Researcher: The target is a DUF2690 domain-containing protein: MDMRCGADPATVAAHRTAGGAWMELRHSEECGASWARMWGTRIGDRIELTVSGGGRGDRGGGTRTAEVEDDIDAESYVYTPMAATGPGSVVRACFRPAADGRRECFDGRVD

The starting design is a 65-residue minibinder: MILTKEELREYLRKRALEEGQSFDADVAINEDGKIEVLKIEGFPLPKPMSEEEFERRFEEILRSA

In silico complex, binder last:
């Protein structure tokens, strides 16, 4: 198992939601991968990660998601799966609150 | 948050084996043997952790408390 992805990841961008949750876009240069994490959340909150850039087509395809499923999640970091990214990739996180509320998105570029 | 050892084990095991996430945790163990969880960190893995690796890491967390 390659544990190096967690050794020294960098925060590409951060965003605080209207409800007070935090999101960060994270990138591991060692693994050529990015993900999102969130905290300060409520059960049922969701985060979606998408990747664009780096060419004519999206090579990291698909949406990565995570949901706050229980009280432990709500008191912890919750992480999406990783997506392949490199310099020039643009990653986007979108927060979907469990309660009524507007979806909030933000972007970061992997340098 | 205060958890039993079993509650913490099951939460982290789900994350590691089913959801493919590594973990690290900062904990304190009280006199009743319950665990005060100060912080749980992690990151996604390319594939789920093996049972053997999970047990090793979980014991390390408890040993470092």
């Amino acid at each position: 198992m390659d544990m190096r992805c967690g050794a020294d990841p960098a925060t590409v961008a951060a965003h605080r939601t209207a409800g007070g949750a935090w999101m960060e876009l994270r990138h591991s240069e060692e693994c050529g991968a990015s993900w999102a994490r969130m905290w300060g959340t409520r059960i049922g909150d969701r985060i979606e990660l998408t990747v664009s850039g780096g060419g004519r087509g999206d090579r990291g395809g698909g949406t990565r998601t995570a949901e706050v499923e229980d009280d432990i999640d709500a008191e912890s970091y919750v992480y999406t799966p990783m997506a392949a990214t490199g310099p020039g990739s643009v990653v986007r996180a979108c927060f979907r609150p469990a309660a009524d509320g507007r979806r909030e998105c933000f972007d970061g570029r992997v340098d | 948050m205060i958890l039993t050892k079993e509650e913490l084990r099951e939460y982290l095991r789900k994350r590691a084996l089913e959801e493919g996430q590594s973990f690290d945790a900062d904990v304190a163990i009280n006199e009743d043997g319950k665990i005060e969880v100060l912080k749980i960190e992690g990151f996604p893995l390319p594939k789920p952790m093996s049972e053997e690796e999970f047990e090793r890491r979980f014991e390390e967390i408890l040993r470092s408390a």

Where do they meet?

Modeller: The structures and the effects of mutations are all computed predictions, not measurements. The binder's third strand makes a backbone hydrogen bond to target Tyr79. To one side, binder Phe43 and Pro44 cover a largely nonpolar patch that includes target Gly6, Trp35 and Met82. To the other, binder Met1, Leu3 and Tyr11 gather around target Ile72, and the first helix faces the target's acidic Glu69 and Asp73.

Researcher: The first step is G42L, at the binder glycine whose backbone bonds to target Tyr79. What happens?

Modeller: Computed binding goes down, so the starting design remains the incumbent, the best so far. The variant has no reliable placement on the target. Glycine lacks a side chain, and leucine may obstruct the close approach that the bond needs.

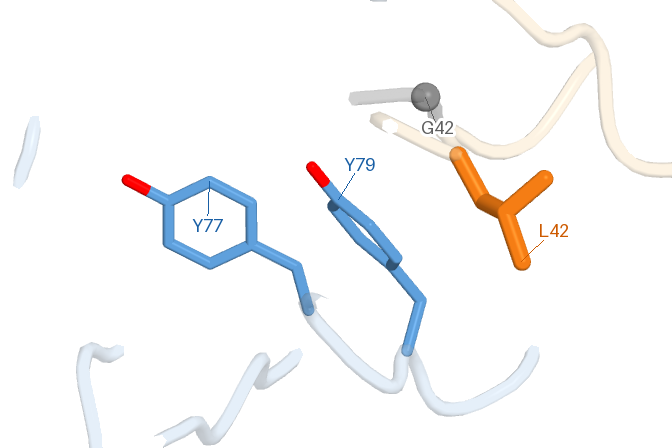
G42L is shown near target Tyr77 and Tyr79, with the old residue gray, the new one orange and target residues blue. Only one of the repeated predictions is pictured each time, with dashes for its possible hydrogen bonds; the description keeps to bonds found in a majority of the models.

Researcher: What about R15T with I40V? Binder Arg15, in the first helix, forms a salt bridge with target Asp73. Ile40, in the third strand, grazes target Ile72, Ser76 and Tyr77.

Modeller: The modelled interaction gets weaker, and the binder's position is uncertain. Threonine is short and neutral, so losing the salt bridge is a plausible cause, but the valine could contribute too.

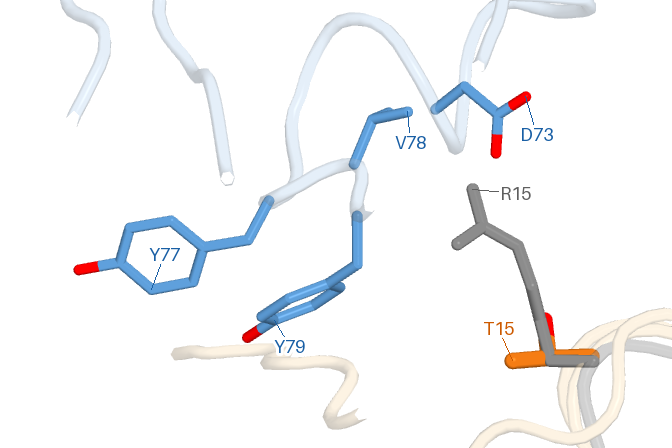
R15T is laid onto the earlier design's pose beside target Asp73, Tyr77, Val78 and Tyr79.

Researcher: And I40P alone, at that same lightly touching isoleucine?

Modeller: Computed binding falls, with no dependable pose to inspect. Proline restricts the backbone and lacks an amide hydrogen, so it may distort the strand leading to binder Gly42.

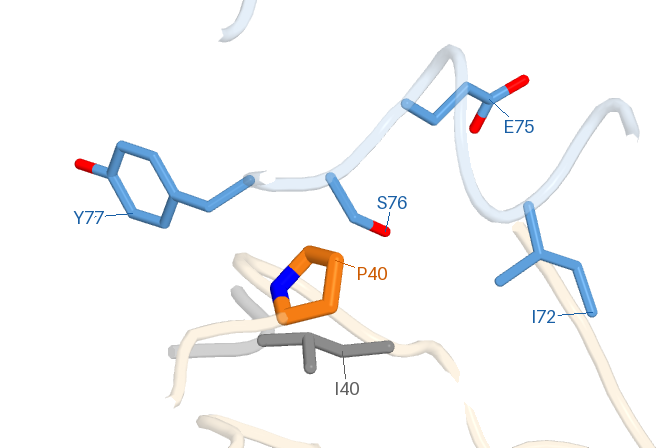
I40P is overlaid on the earlier pose near target Ile72, Glu75, Ser76 and Tyr77.

Researcher: Next come F43N and P46W. Binder Phe43 rests against target Met3, Gly6 and Trp35, while Pro46, in the following loop, only brushes target Asp2 and Met82.

Modeller: Computed binding goes up sharply, and this becomes the incumbent. Asn43 still touches target Gly6 and Trp35, and Trp46 lies against target Ala33, Met82 and Ala84. Elsewhere, binder Arg15 loses its salt bridge, Pro44 leaves target Pro81, and Leu45 leaves target Met3. A broad indole ring covering nonpolar surface may outweigh those losses, though neither mutation is isolated here.

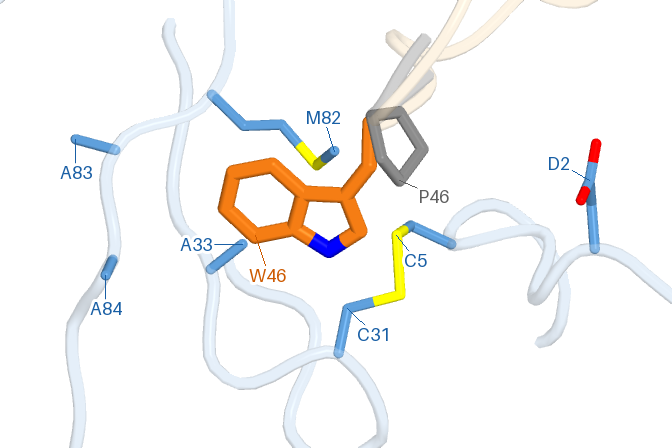
P46W appears with target Asp2, Cys5, Cys31, Ala33, Met82, Ala83 and Ala84.

Researcher: What does E41D do? Binder Glu41, in the third strand, leans on target Tyr77.

Modeller: It weakens the modelled interaction. Asp41 keeps the contact with target Tyr77 and adds a hydrogen bond to target Tyr79, while binder Trp46 reaches target Met3. These contacts don't explain the decline.

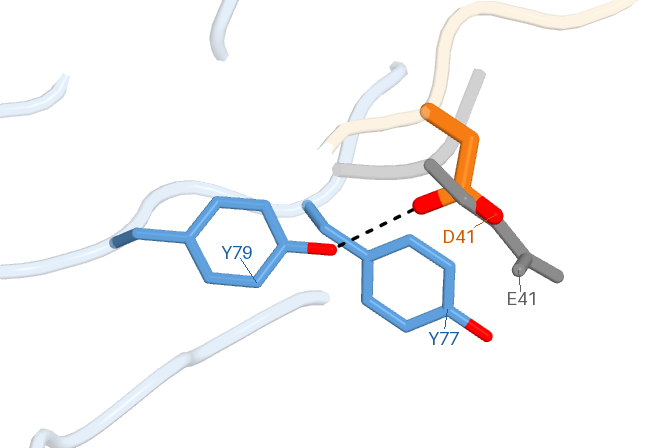
E41D is shown beside target Tyr77 and Tyr79.

Researcher: Suppose E41L comes with G42L, changing both the residue on target Tyr77 and the glycine bonded to target Tyr79.

Modeller: Computed binding drops steeply, and the binder cannot be placed with confidence. That fits the earlier result for G42L, leaving the effect of Leu41 itself unknown.

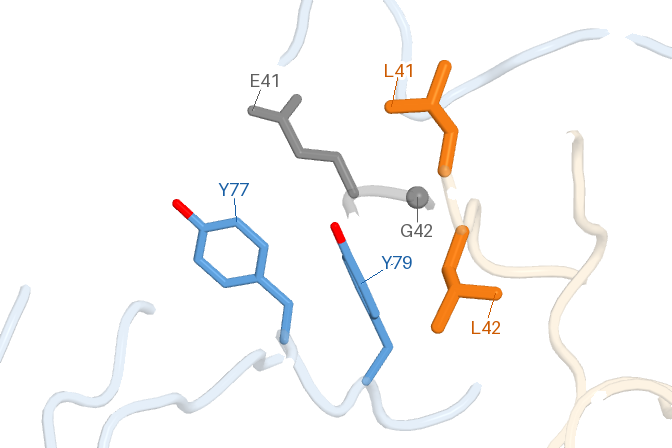
G42L and E41L appear with target Tyr77 and Tyr79.

Researcher: How about Q21F? In the incumbent, Gln21 sits in the second strand and lies against target Tyr79.

Modeller: The modelled interaction gets much weaker. Phe21 touches target Tyr79 and Thr80, so contact is not simply lost. Glutamine's amide bonds to the backbone of target Tyr79 in the starting design, suggesting that a polar group suits this spot. The incumbent lacks that bond, however, so the explanation is tentative.

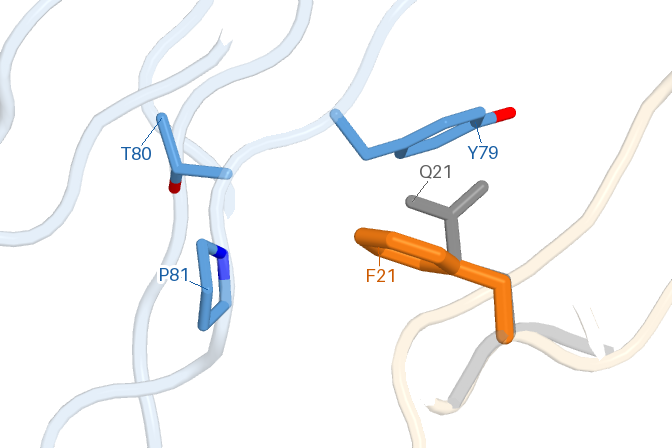
Q21F is drawn with target Tyr79, Thr80 and Pro81.

Researcher: And E41W, again replacing the glutamate that leans on target Tyr77?

Modeller: Computed binding goes up, and Trp41 joins Asn43 and Trp46 in the incumbent. It still contacts target Tyr77, and binder Tyr11 gains a hydrogen bond to target Ser76. A large aromatic face probably covers the target's tyrosine better than glutamate or the shorter aspartate does.

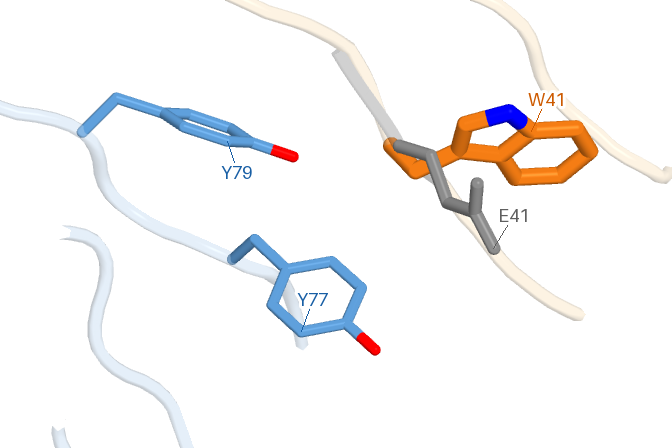
E41W is shown next to target Tyr77 and Tyr79.

Researcher: The next step pairs L3S with I40S. Binder Leu3, in the first strand, sits against target Ile72, which binder Ile40 also skims.

Modeller: There is a large fall in computed binding, and no trustworthy pose. Small polar serines probably strip nonpolar cover from target Ile72 or loosen the binder's own fold. Either mutation could be responsible.

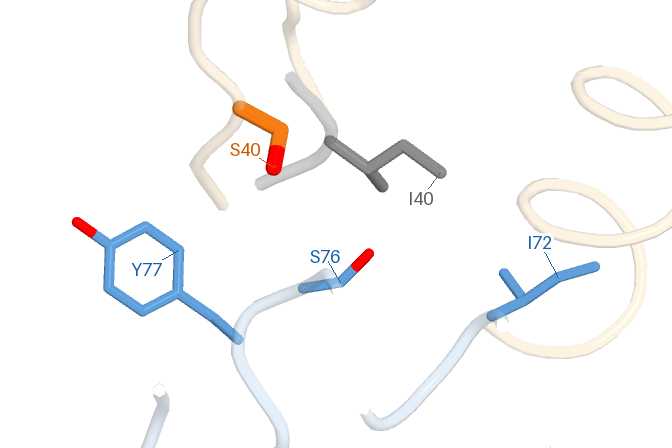
I40S appears near target Ile72, Ser76 and Tyr77.

Researcher: What of L38I with G42L? Binder Leu38, in the third strand, has no consistent contact with the target, while Gly42 has its backbone bond to target Tyr79.

Modeller: The modelled interaction becomes far weaker, with the binder's placement unresolved. Leu42 is the likelier cause, given its effect alone.

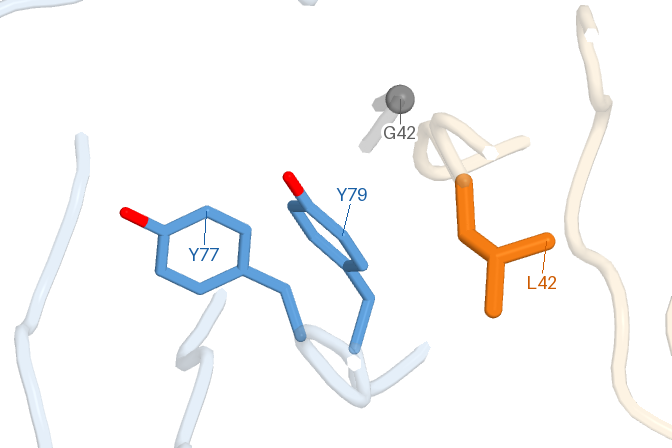
G42L is drawn beside target Tyr77 and Tyr79.

Researcher: And Q21F with P44G? Binder Gln21 touches target Tyr79, and Pro44, in the third strand, rests on target Trp35 and Met82.

Modeller: Computed binding goes down a long way, and no clear pose emerges. Glycine removes proline's nonpolar ring and its rigidity, which may matter, but Q21F could account for the fall by itself.

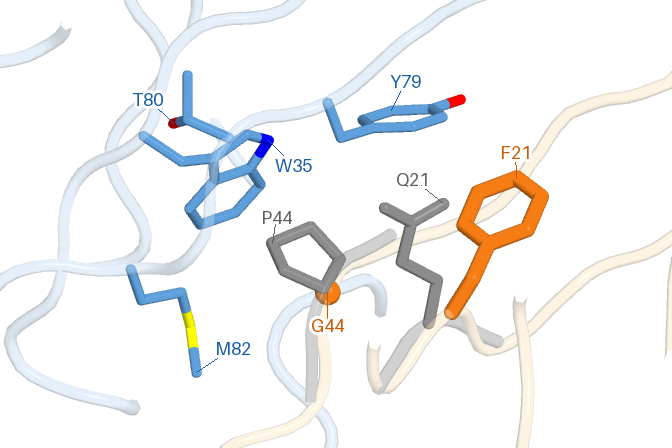
P44G and Q21F are laid onto the earlier pose with target Trp35, Tyr79, Thr80 and Met82.

Researcher: What if Q21F accompanies G42L? Both original residues meet target Tyr79.

Modeller: The modelled interaction is much weaker, and the geometry too uncertain to read. Each mutation is unfavorable alone, and together they may crowd the target's tyrosine.

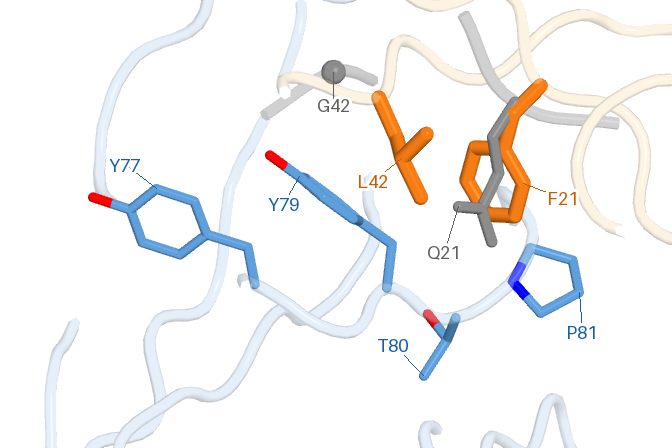
Q21F and G42L appear with target Tyr77, Tyr79, Thr80 and Pro81.

Researcher: How does G42L alone fare in this incumbent, where Gly42 still bonds to target Tyr79?

Modeller: Computed binding declines sharply, again without a credible pose. The added tryptophans apparently cannot compensate for a bulky side chain where the backbone meets the target.

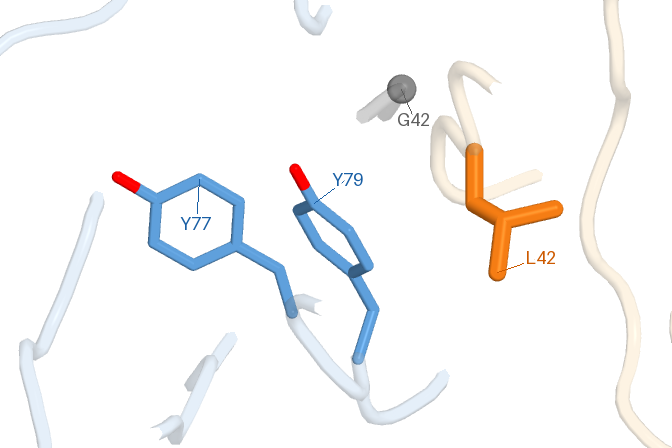
G42L is shown with target Tyr77 and Tyr79.

Researcher: And Q21F alone, replacing the glutamine against target Tyr79 now that binder Trp41 is present?

Modeller: The modelled interaction weakens greatly. Phe21 again touches target Tyr79 and Thr80, and binder Tyr11 loses its hydrogen bond to target Ser76. The rigid ring may nudge the binder out of its fit.

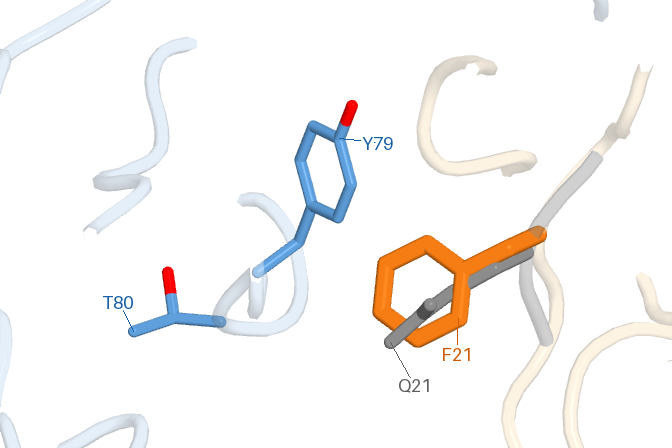
Q21F is drawn beside target Tyr79 and Thr80.

Researcher: What about G42L with P44G? Binder Gly42 bonds to target Tyr79, and binder Pro44 covers target Trp35 and Met82.

Modeller: Computed binding goes far down, and the binder has no well-defined position. G42L alone also causes a large drop, so this says little about the proline.

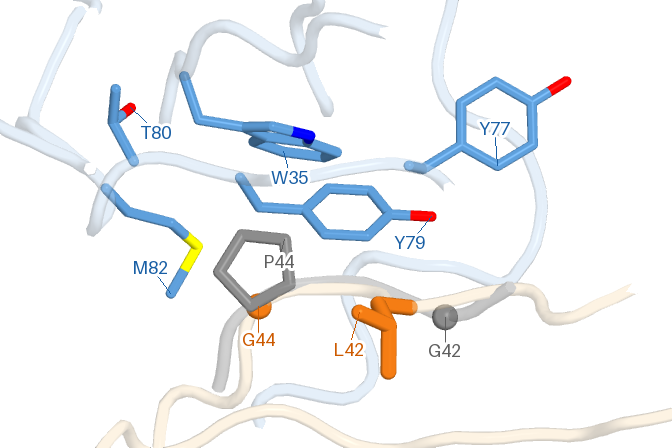
P44G and G42L are overlaid on the earlier pose with target Trp35, Tyr77, Tyr79, Thr80 and Met82.

Researcher: Next are E19K and N43F. Binder Glu19, in the first helix, lies near the similarly charged target Glu69, and Asn43 touches target Gly6.

Modeller: The modelled interaction gets stronger, and both mutations enter the incumbent. Lys19 forms a salt bridge with target Glu69, and the restored Phe43 contacts target Cys5 and Gly6. Binder Arg15 regains its bridge to target Asp73, and Pro44 its contact with target Pro81. Turning repulsion into attraction is a likely contributor, though its share cannot be separated from the phenylalanine's.

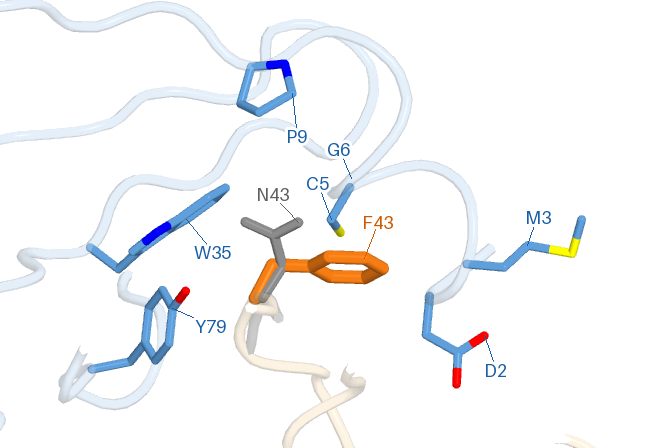
N43F appears with target Asp2, Met3, Cys5, Gly6, Pro9, Trp35 and Tyr79.

Researcher: What about L45K? Binder Leu45, in the loop, rests against target Asp2.

Modeller: Computed binding stays about level, so the incumbent keeps its leucine. Lys45 forms a salt bridge with target Asp2, but binder Arg15 loses its bridge to target Asp73, and binder Gln21 its hydrogen bond to the backbone of target Tyr79. The gain and the losses may cancel.

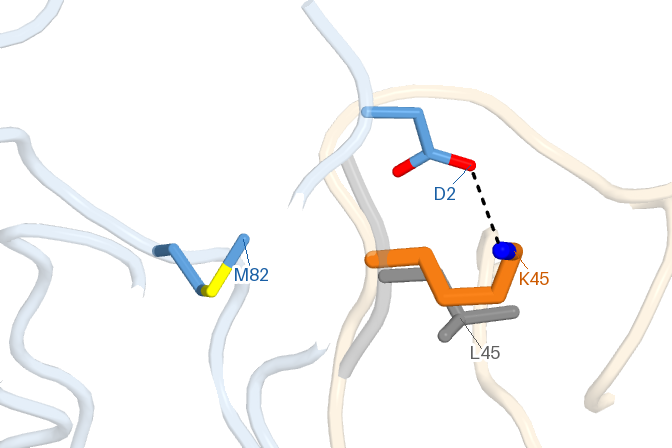
L45K is shown beside target Asp2 and Met82.

Researcher: Which design is best overall?

Modeller: The one carrying E19K, E41W and P46W, with position 43 back at phenylalanine: MILTKEELREYLRKRALEKGQSFDADVAINEDGKIEVLKIWGFPLWKPMSEEEFERRFEEILRSA

Its computed binding is far above the starting design's, and its interface is predicted with confidence.

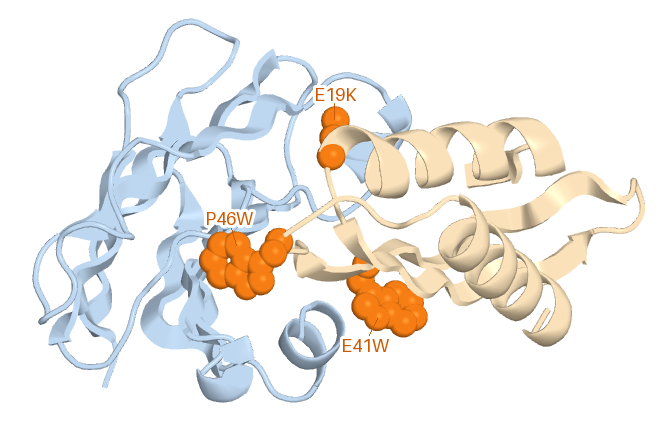
The whole final complex is shown with the target pale blue, the binder pale orange and the side chains that differ from the start as orange spheres.

Researcher: So what does this target want from a binder?

Modeller: The predictions favor an interface built on the third strand and the loop after it. That means tryptophan at 41 against target Tyr77, glycine at 42 for the backbone bond to target Tyr79, and nonpolar rings at 43, 44 and 46 over the patch around target Gly6, Trp35, Met82 and Ala84. They also favor nonpolar side chains at binder positions 3 and 40 near target Ile72, glutamine at 21, and positive charges at 15 and 19 facing target Asp73 and Glu69. Several of these preferences rest on paired mutations and are less certain. The predictions argue against leucine at 42, phenylalanine at 21, aspartate at 41, proline at 40, and serines at 3 and 40 together.